Interviewer: What surface of the target does this minibinder cover?

Designer: It lies across strands of the RNA-binding protein Hfq, their neighbouring loops and an adjacent helix.

Interviewer: The target sequence is: MPAEKTQNVQDVFLNYIRKNKAPVTIFLVNGVKLQGIVTWFDNFSLLLRRDGHTQLVYKHAISTIMPASPVQLFEPTKEEVEA

The 65-residue starting binder is: SEREIRQAEMGIEFQREYRRVRRDPEALERAQRRYGMVMLSDLDEEQIERLIRQFREMLREARAR

How should I read the outcomes?

Designer: Every structure and change in binding here is predicted, not measured. Each trial is compared with the reference, the best design so far.

Interviewer: What about alanine in place of binder Arg33, with methionine in place of Leu43?

Designer: Arg33, in helix 2, touches target Val9; Leu43, in the binder's loop, touches target Ser63. The pair is expected to reduce affinity greatly. Ala33 meets target Phe74 instead and Met43 keeps its partner, leaving the cause unclear.

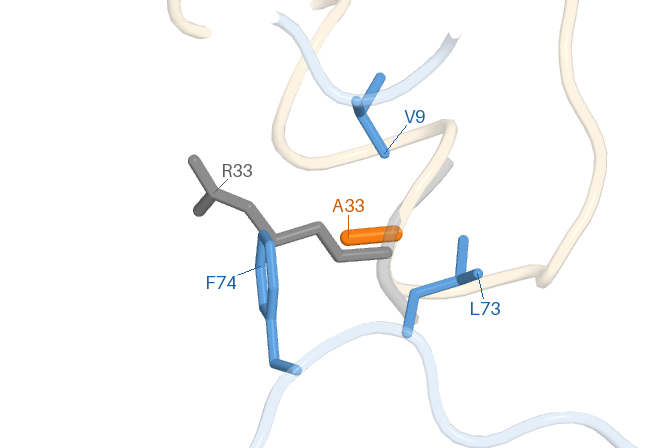
Alanine (orange) in place of Arg33 (gray), with target Val9, Leu73 and Phe74 (blue). Dashes in these pictures mark polar contacts in a single prediction; the text counts only contacts that most of the models share.

Interviewer: And lysine in place of Glu29, with tryptophan in place of Phe55?

Designer: Glu29, in helix 2, meets target Val9; Phe55, in helix 3, rests against target Phe27 and Met66. This is predicted to be very harmful. No reliable binding mode emerges; charge reversal or the larger ring could be responsible.

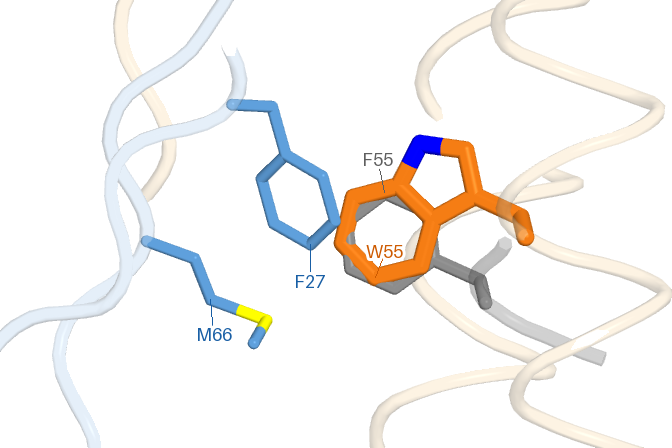
Tryptophan in place of Phe55, with target Phe27 and Met66.

Interviewer: Tryptophan in place of Gln15, with isoleucine in place of Leu40?

Designer: Gln15, in helix 1, grazes target Thr64. Loop residue Leu40 contacts target Gln10, Ile62 and Ile65, and pairs backbones with Ser63. The mutations are predicted to be strongly deleterious. The binder's placement becomes uncertain, perhaps from tryptophan's bulk or isoleucine's branching near the backbone.

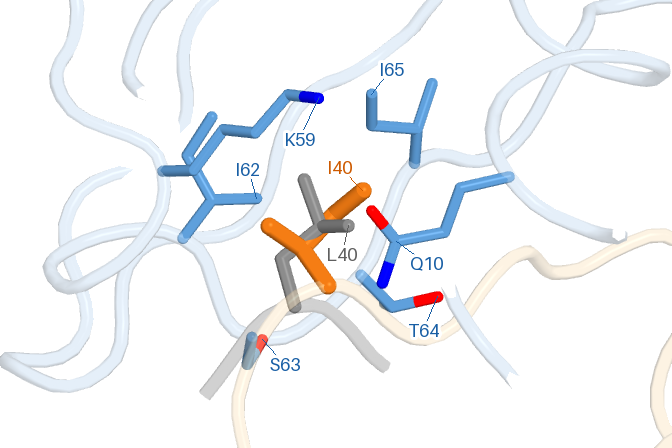
Isoleucine in place of Leu40, with target Gln10, Ile62, Ser63 and Ile65.

Interviewer: Aspartate in place of Met37, with tyrosine in place of Met58?

Designer: Both methionines, in the loop and helix 3 respectively, touch target Met66, and Met58 also touches target Phe27. Replacing them is expected to reduce affinity sharply. No dependable complex results, possibly because more polar groups suit this greasy patch poorly.

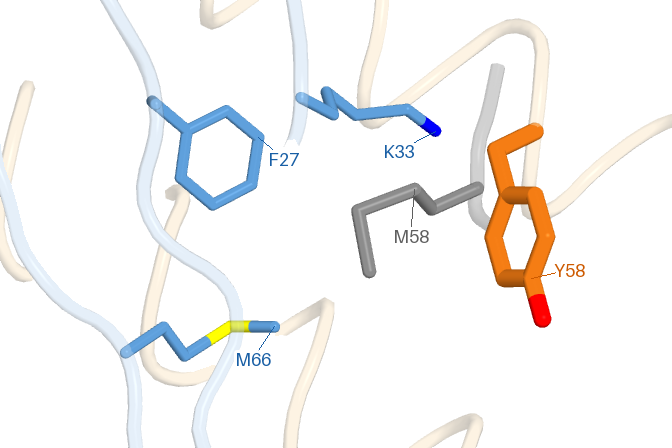
Tyrosine in place of Met58, overlaid on the reference pose, with target Phe27, Lys33 and Met66.

Interviewer: How about threonine in place of Val38, with serine in place of Gln54?

Designer: Loop residue Val38 nestles against target Val9, Gln10 and Phe13. Gln54, in helix 3, touches target Phe27 and hydrogen-bonds to the Gly31 backbone. The combination is predicted to be very harmful. Docking becomes uncertain; a hydroxyl among hydrophobic neighbours or serine's shorter reach might explain it.

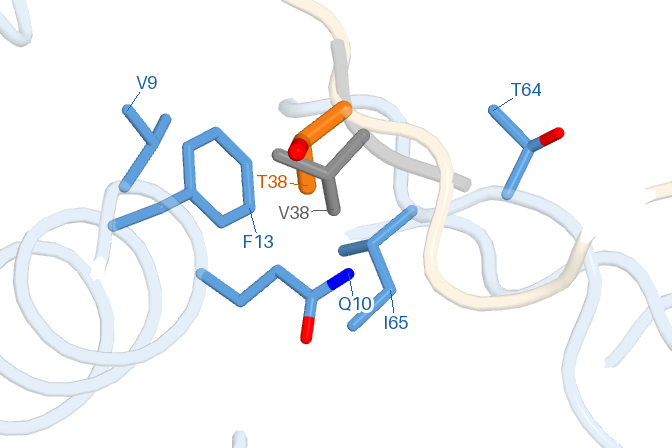
Threonine in place of Val38, with target Val9, Gln10 and Phe13.

Interviewer: Tyrosine in place of Met37, with tryptophan in place of Ser41?

Designer: Within the loop, Met37 touches target Met66, while Ser41 hydrogen-bonds to the target backbone at His60 and Ile62. A large reduction in affinity is expected. There is no trustworthy arrangement to inspect, but tryptophan may crowd the site while removing serine's bonding hydroxyl.

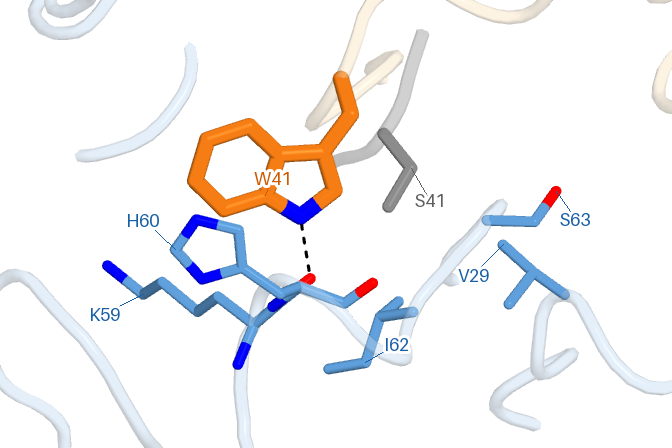
Tryptophan in place of Ser41, with target Lys59, His60 and Ile62.

Interviewer: Isoleucine in place of Gln32, with arginine in place of Met37?

Designer: Gln32, in helix 2, leans on target Val9, and Met37 on target Met66. These are predicted to be highly deleterious together. The binder finds no convincing position. Charge beside the target's methionine may be costly, though neither mutation is isolated.

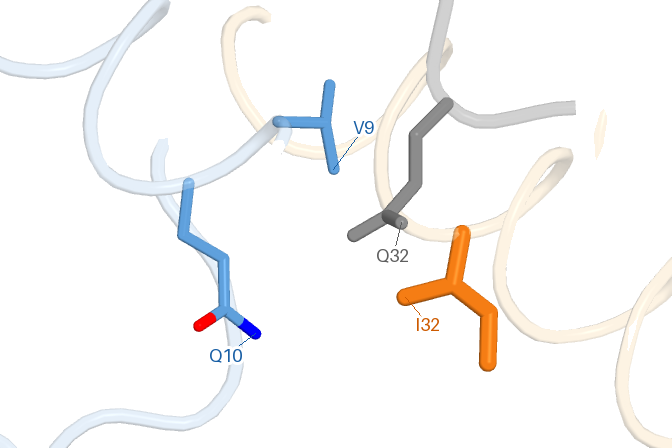
Isoleucine in place of Gln32, overlaid on the reference pose, with target Val9 and Gln10.

Interviewer: What does histidine in place of Gln47 do?

Designer: Gln47, in helix 3, only brushes target Val29. The mutation is predicted to be harmful. Histidine sits against that valine and the loop gains a backbone bond, but binder Arg50 loses its bond to target Val29, and binder Met39 and Met58 lose target Thr64 and Met66, respectively. Those losses probably outweigh the gains.

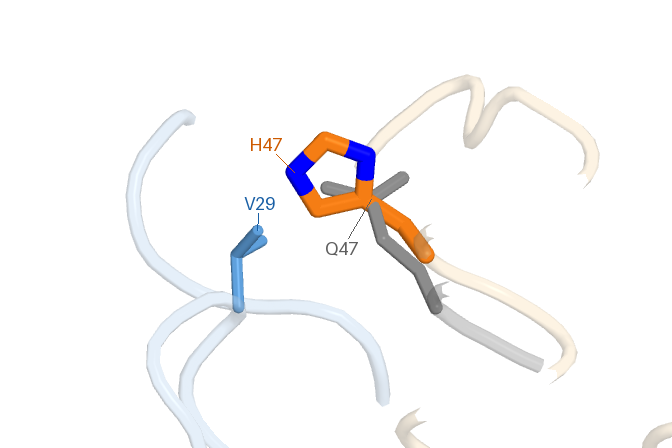
Histidine in place of Gln47, with target Val29.

Interviewer: Aspartate in place of Gln32, with alanine in place of Leu40?

Designer: Gln32 meets target Val9; Leu40 lies among target Gln10, Ile62 and Ile65. This pairing is expected to reduce affinity substantially. No credible complex appears. Alanine may leave a hollow, or aspartate may be unwelcome beside valine.

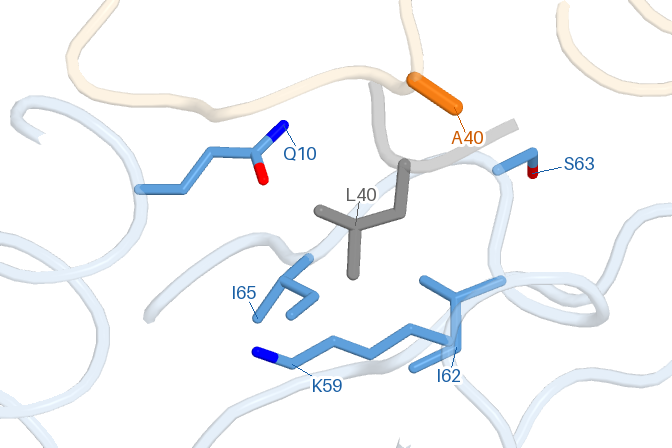
Alanine in place of Leu40, with target Gln10, Ile62 and Ile65.

Interviewer: And phenylalanine in place of Leu40?

Designer: Leucine occupies that same pocket of target Gln10, Ile62 and Ile65. The mutation is expected to enhance affinity, and this design becomes the reference. Phe40 keeps those contacts and reaches target Leu14 and Lys59, although binder Glu29 leaves target Val9. The ring probably fills the pocket more completely.

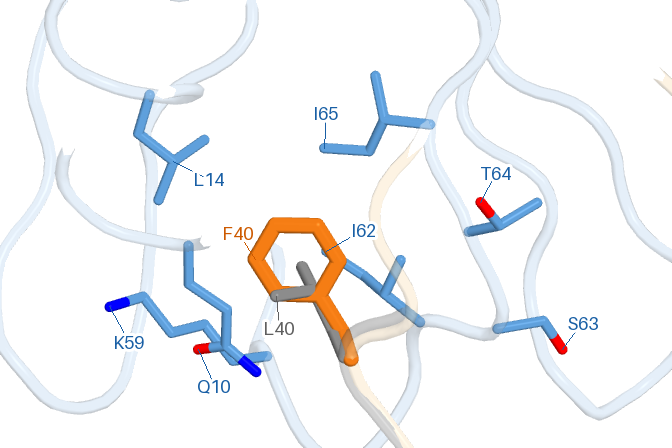
Phenylalanine in place of Leu40, with target Gln10, Leu14, Lys59, Ile62 and Ile65.

Interviewer: Lysine in place of Arg3, with asparagine in place of Gln32?

Designer: Arg3, in helix 1, touches target Ser69, and Gln32 target Val9. The pair is predicted to be deleterious. Asn32 retains its partner and binder Phe40 gains target Phe13, but Lys3 has no lasting contact and binder Met37 loses target Met66. Those losses may account for it.

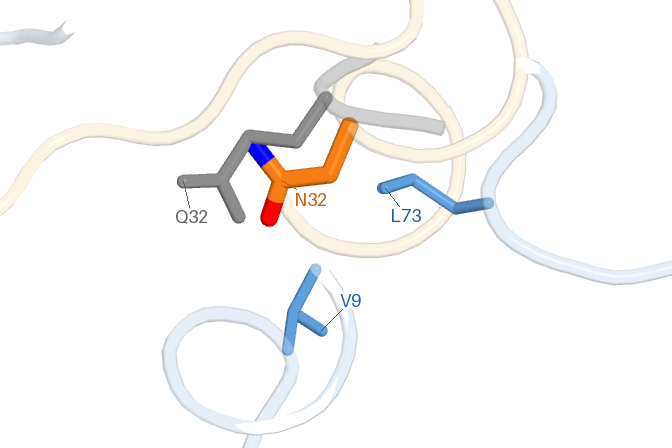
Asparagine in place of Gln32, with target Val9 and Leu73.

Interviewer: Glutamine in place of Arg3, with histidine in place of Phe40?

Designer: Arg3 meets target Ser69, while Phe40 spans the pocket out to target Leu14 and Lys59. Together these are predicted to be very harmful. Gln3 hydrogen-bonds to target Ala68 and Ser69. His40 loses target Lys59, whose backbone now bonds to binder Ser41. New hydrogen bonds may not compensate for a smaller, polar ring in a largely hydrophobic pocket.

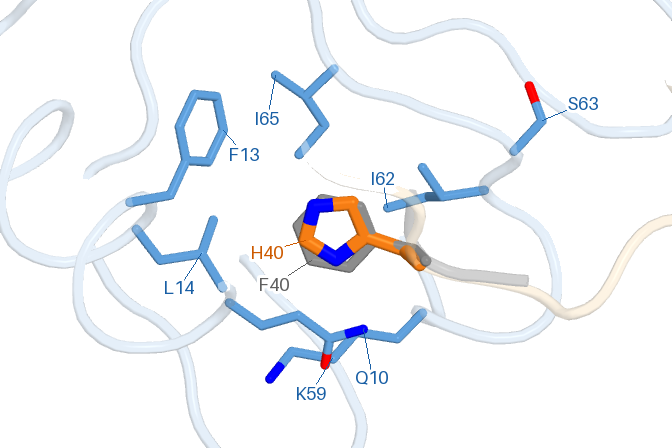
Histidine in place of Phe40, with target Gln10, Leu14, Lys59, Ile62 and Ile65.

Interviewer: What about glutamine in place of Gly11?

Designer: Gly11, in helix 1, scarcely reaches target Met66. The mutation is predicted to be neutral, so the reference stands. Gln11 now contacts that methionine while binder Met37 loses it, and other gains and losses appear to cancel.

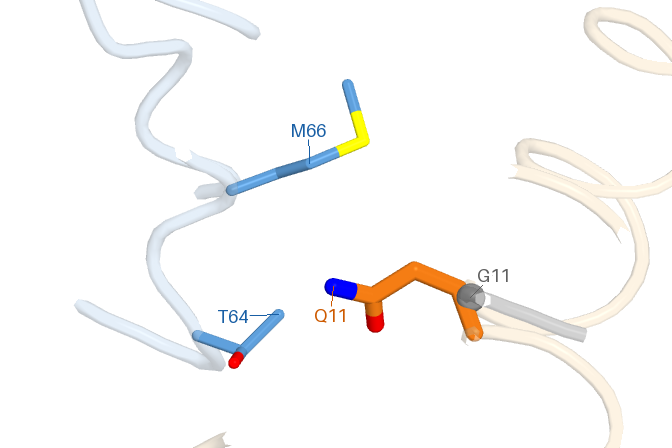
Glutamine in place of Gly11, with target Thr64 and Met66.

Interviewer: Isoleucine in place of Leu43?

Designer: This loop leucine rests on target Ser63. The swap is predicted to be harmless, but is not kept. Ile43 holds the same contact and binder Arg50 adds target Gly31; apparently either isomer fits.

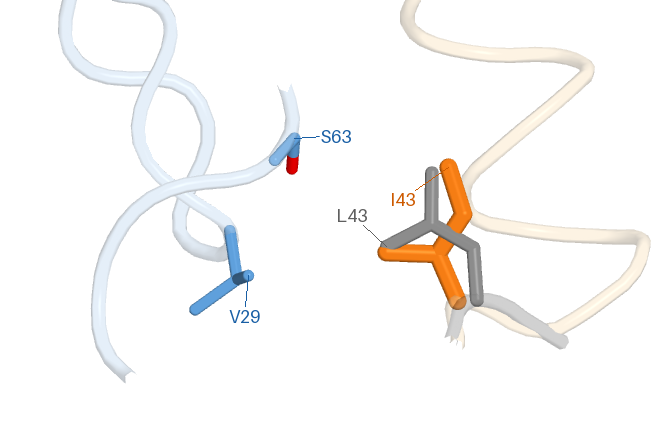
Isoleucine in place of Leu43, with target Val29 and Ser63.

Interviewer: Glutamate in place of Arg34?

Designer: Arg34, in helix 2, has no persistent target partner. Affinity is expected to stay about the same, and the reference is unchanged. Glu34 also lacks a partner, which probably explains why reversing the charge matters little.

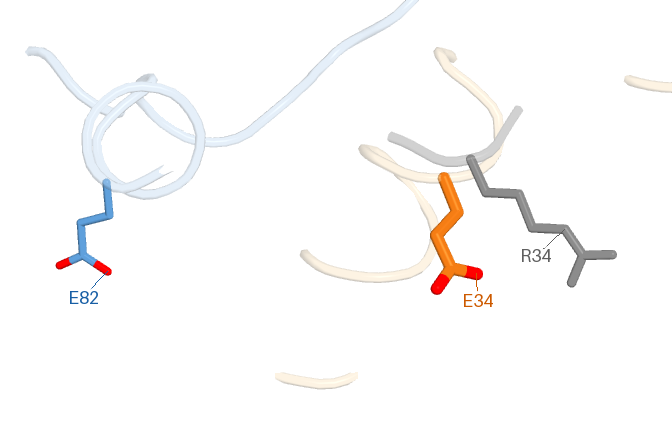
Glutamate in place of Arg34, with target Glu82.

Interviewer: Aspartate in place of Arg3, with phenylalanine in place of Met37?

Designer: Arg3 touches target Ser69, and Met37 target Met66. The pair is predicted to be beneficial, and both are kept. Asp3 hydrogen-bonds to target Ser69, and Phe37 lies against target Met66. Binder Gln7 also gains contact with that methionine and a bond to the serine's backbone. Either the polar network or the hydrophobic ring could contribute.

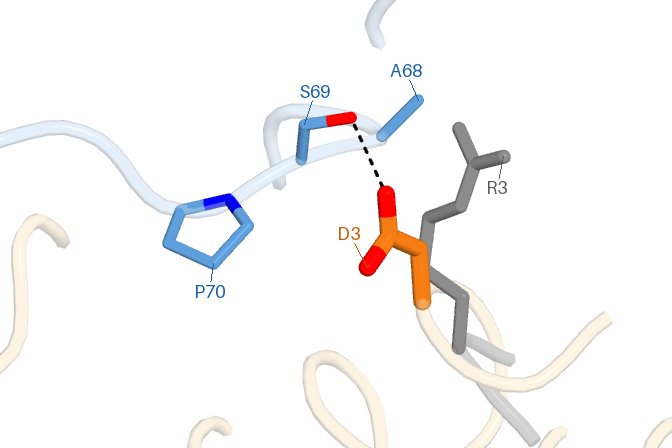
Aspartate in place of Arg3, with target Ala68, Ser69 and Pro70.

Interviewer: Which design comes out best overall?

Designer: The one with aspartate in place of Arg3 and phenylalanine in place of both Met37 and Leu40. Together these are expected to enhance affinity greatly over the start. Its sequence is: SEDEIRQAEMGIEFQREYRRVRRDPEALERAQRRYGFVMFSDLDEEQIERLIRQFREMLREARAR

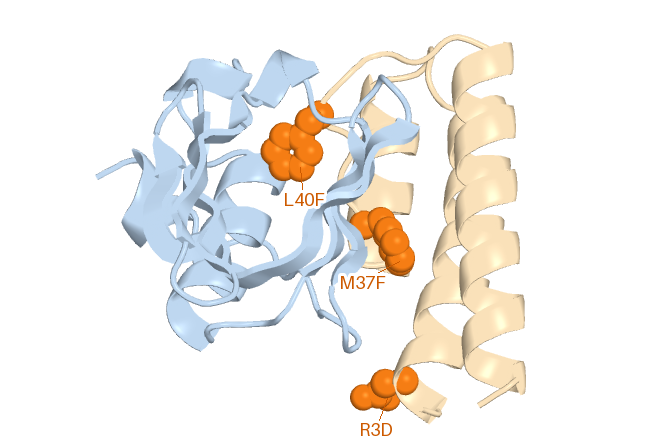
The final complex, with the target pale blue, the binder pale orange and the mutated side chains as orange spheres.

Interviewer: So what does this target want from a binder?

Designer: The predictions favor a loop that pairs backbones with target Ile62 and Ser63 and presents a large hydrophobic side chain at binder position 40. Phenylalanine there is the only gain traced to a single mutation. Nearby, they favor keeping hydrophobic Val38, small hydrogen-bonding Ser41, a nonpolar residue at 37, and leucine or isoleucine at 43.

In the modelled complex, binder Leu51, Phe55 and Met58 cover the greasy patch around target Phe27 and Met66, while binder Asp3, Gln7, Arg50 and Gln54 supply hydrogen bonds around it.

The predictions argue against small, polar or beta-branched residues at 40, charge at 37, polarity at 38 and extra bulk at 41 or 55, though all those warnings come from paired mutations. They favor new contacts that leave the neighbouring ones largely intact.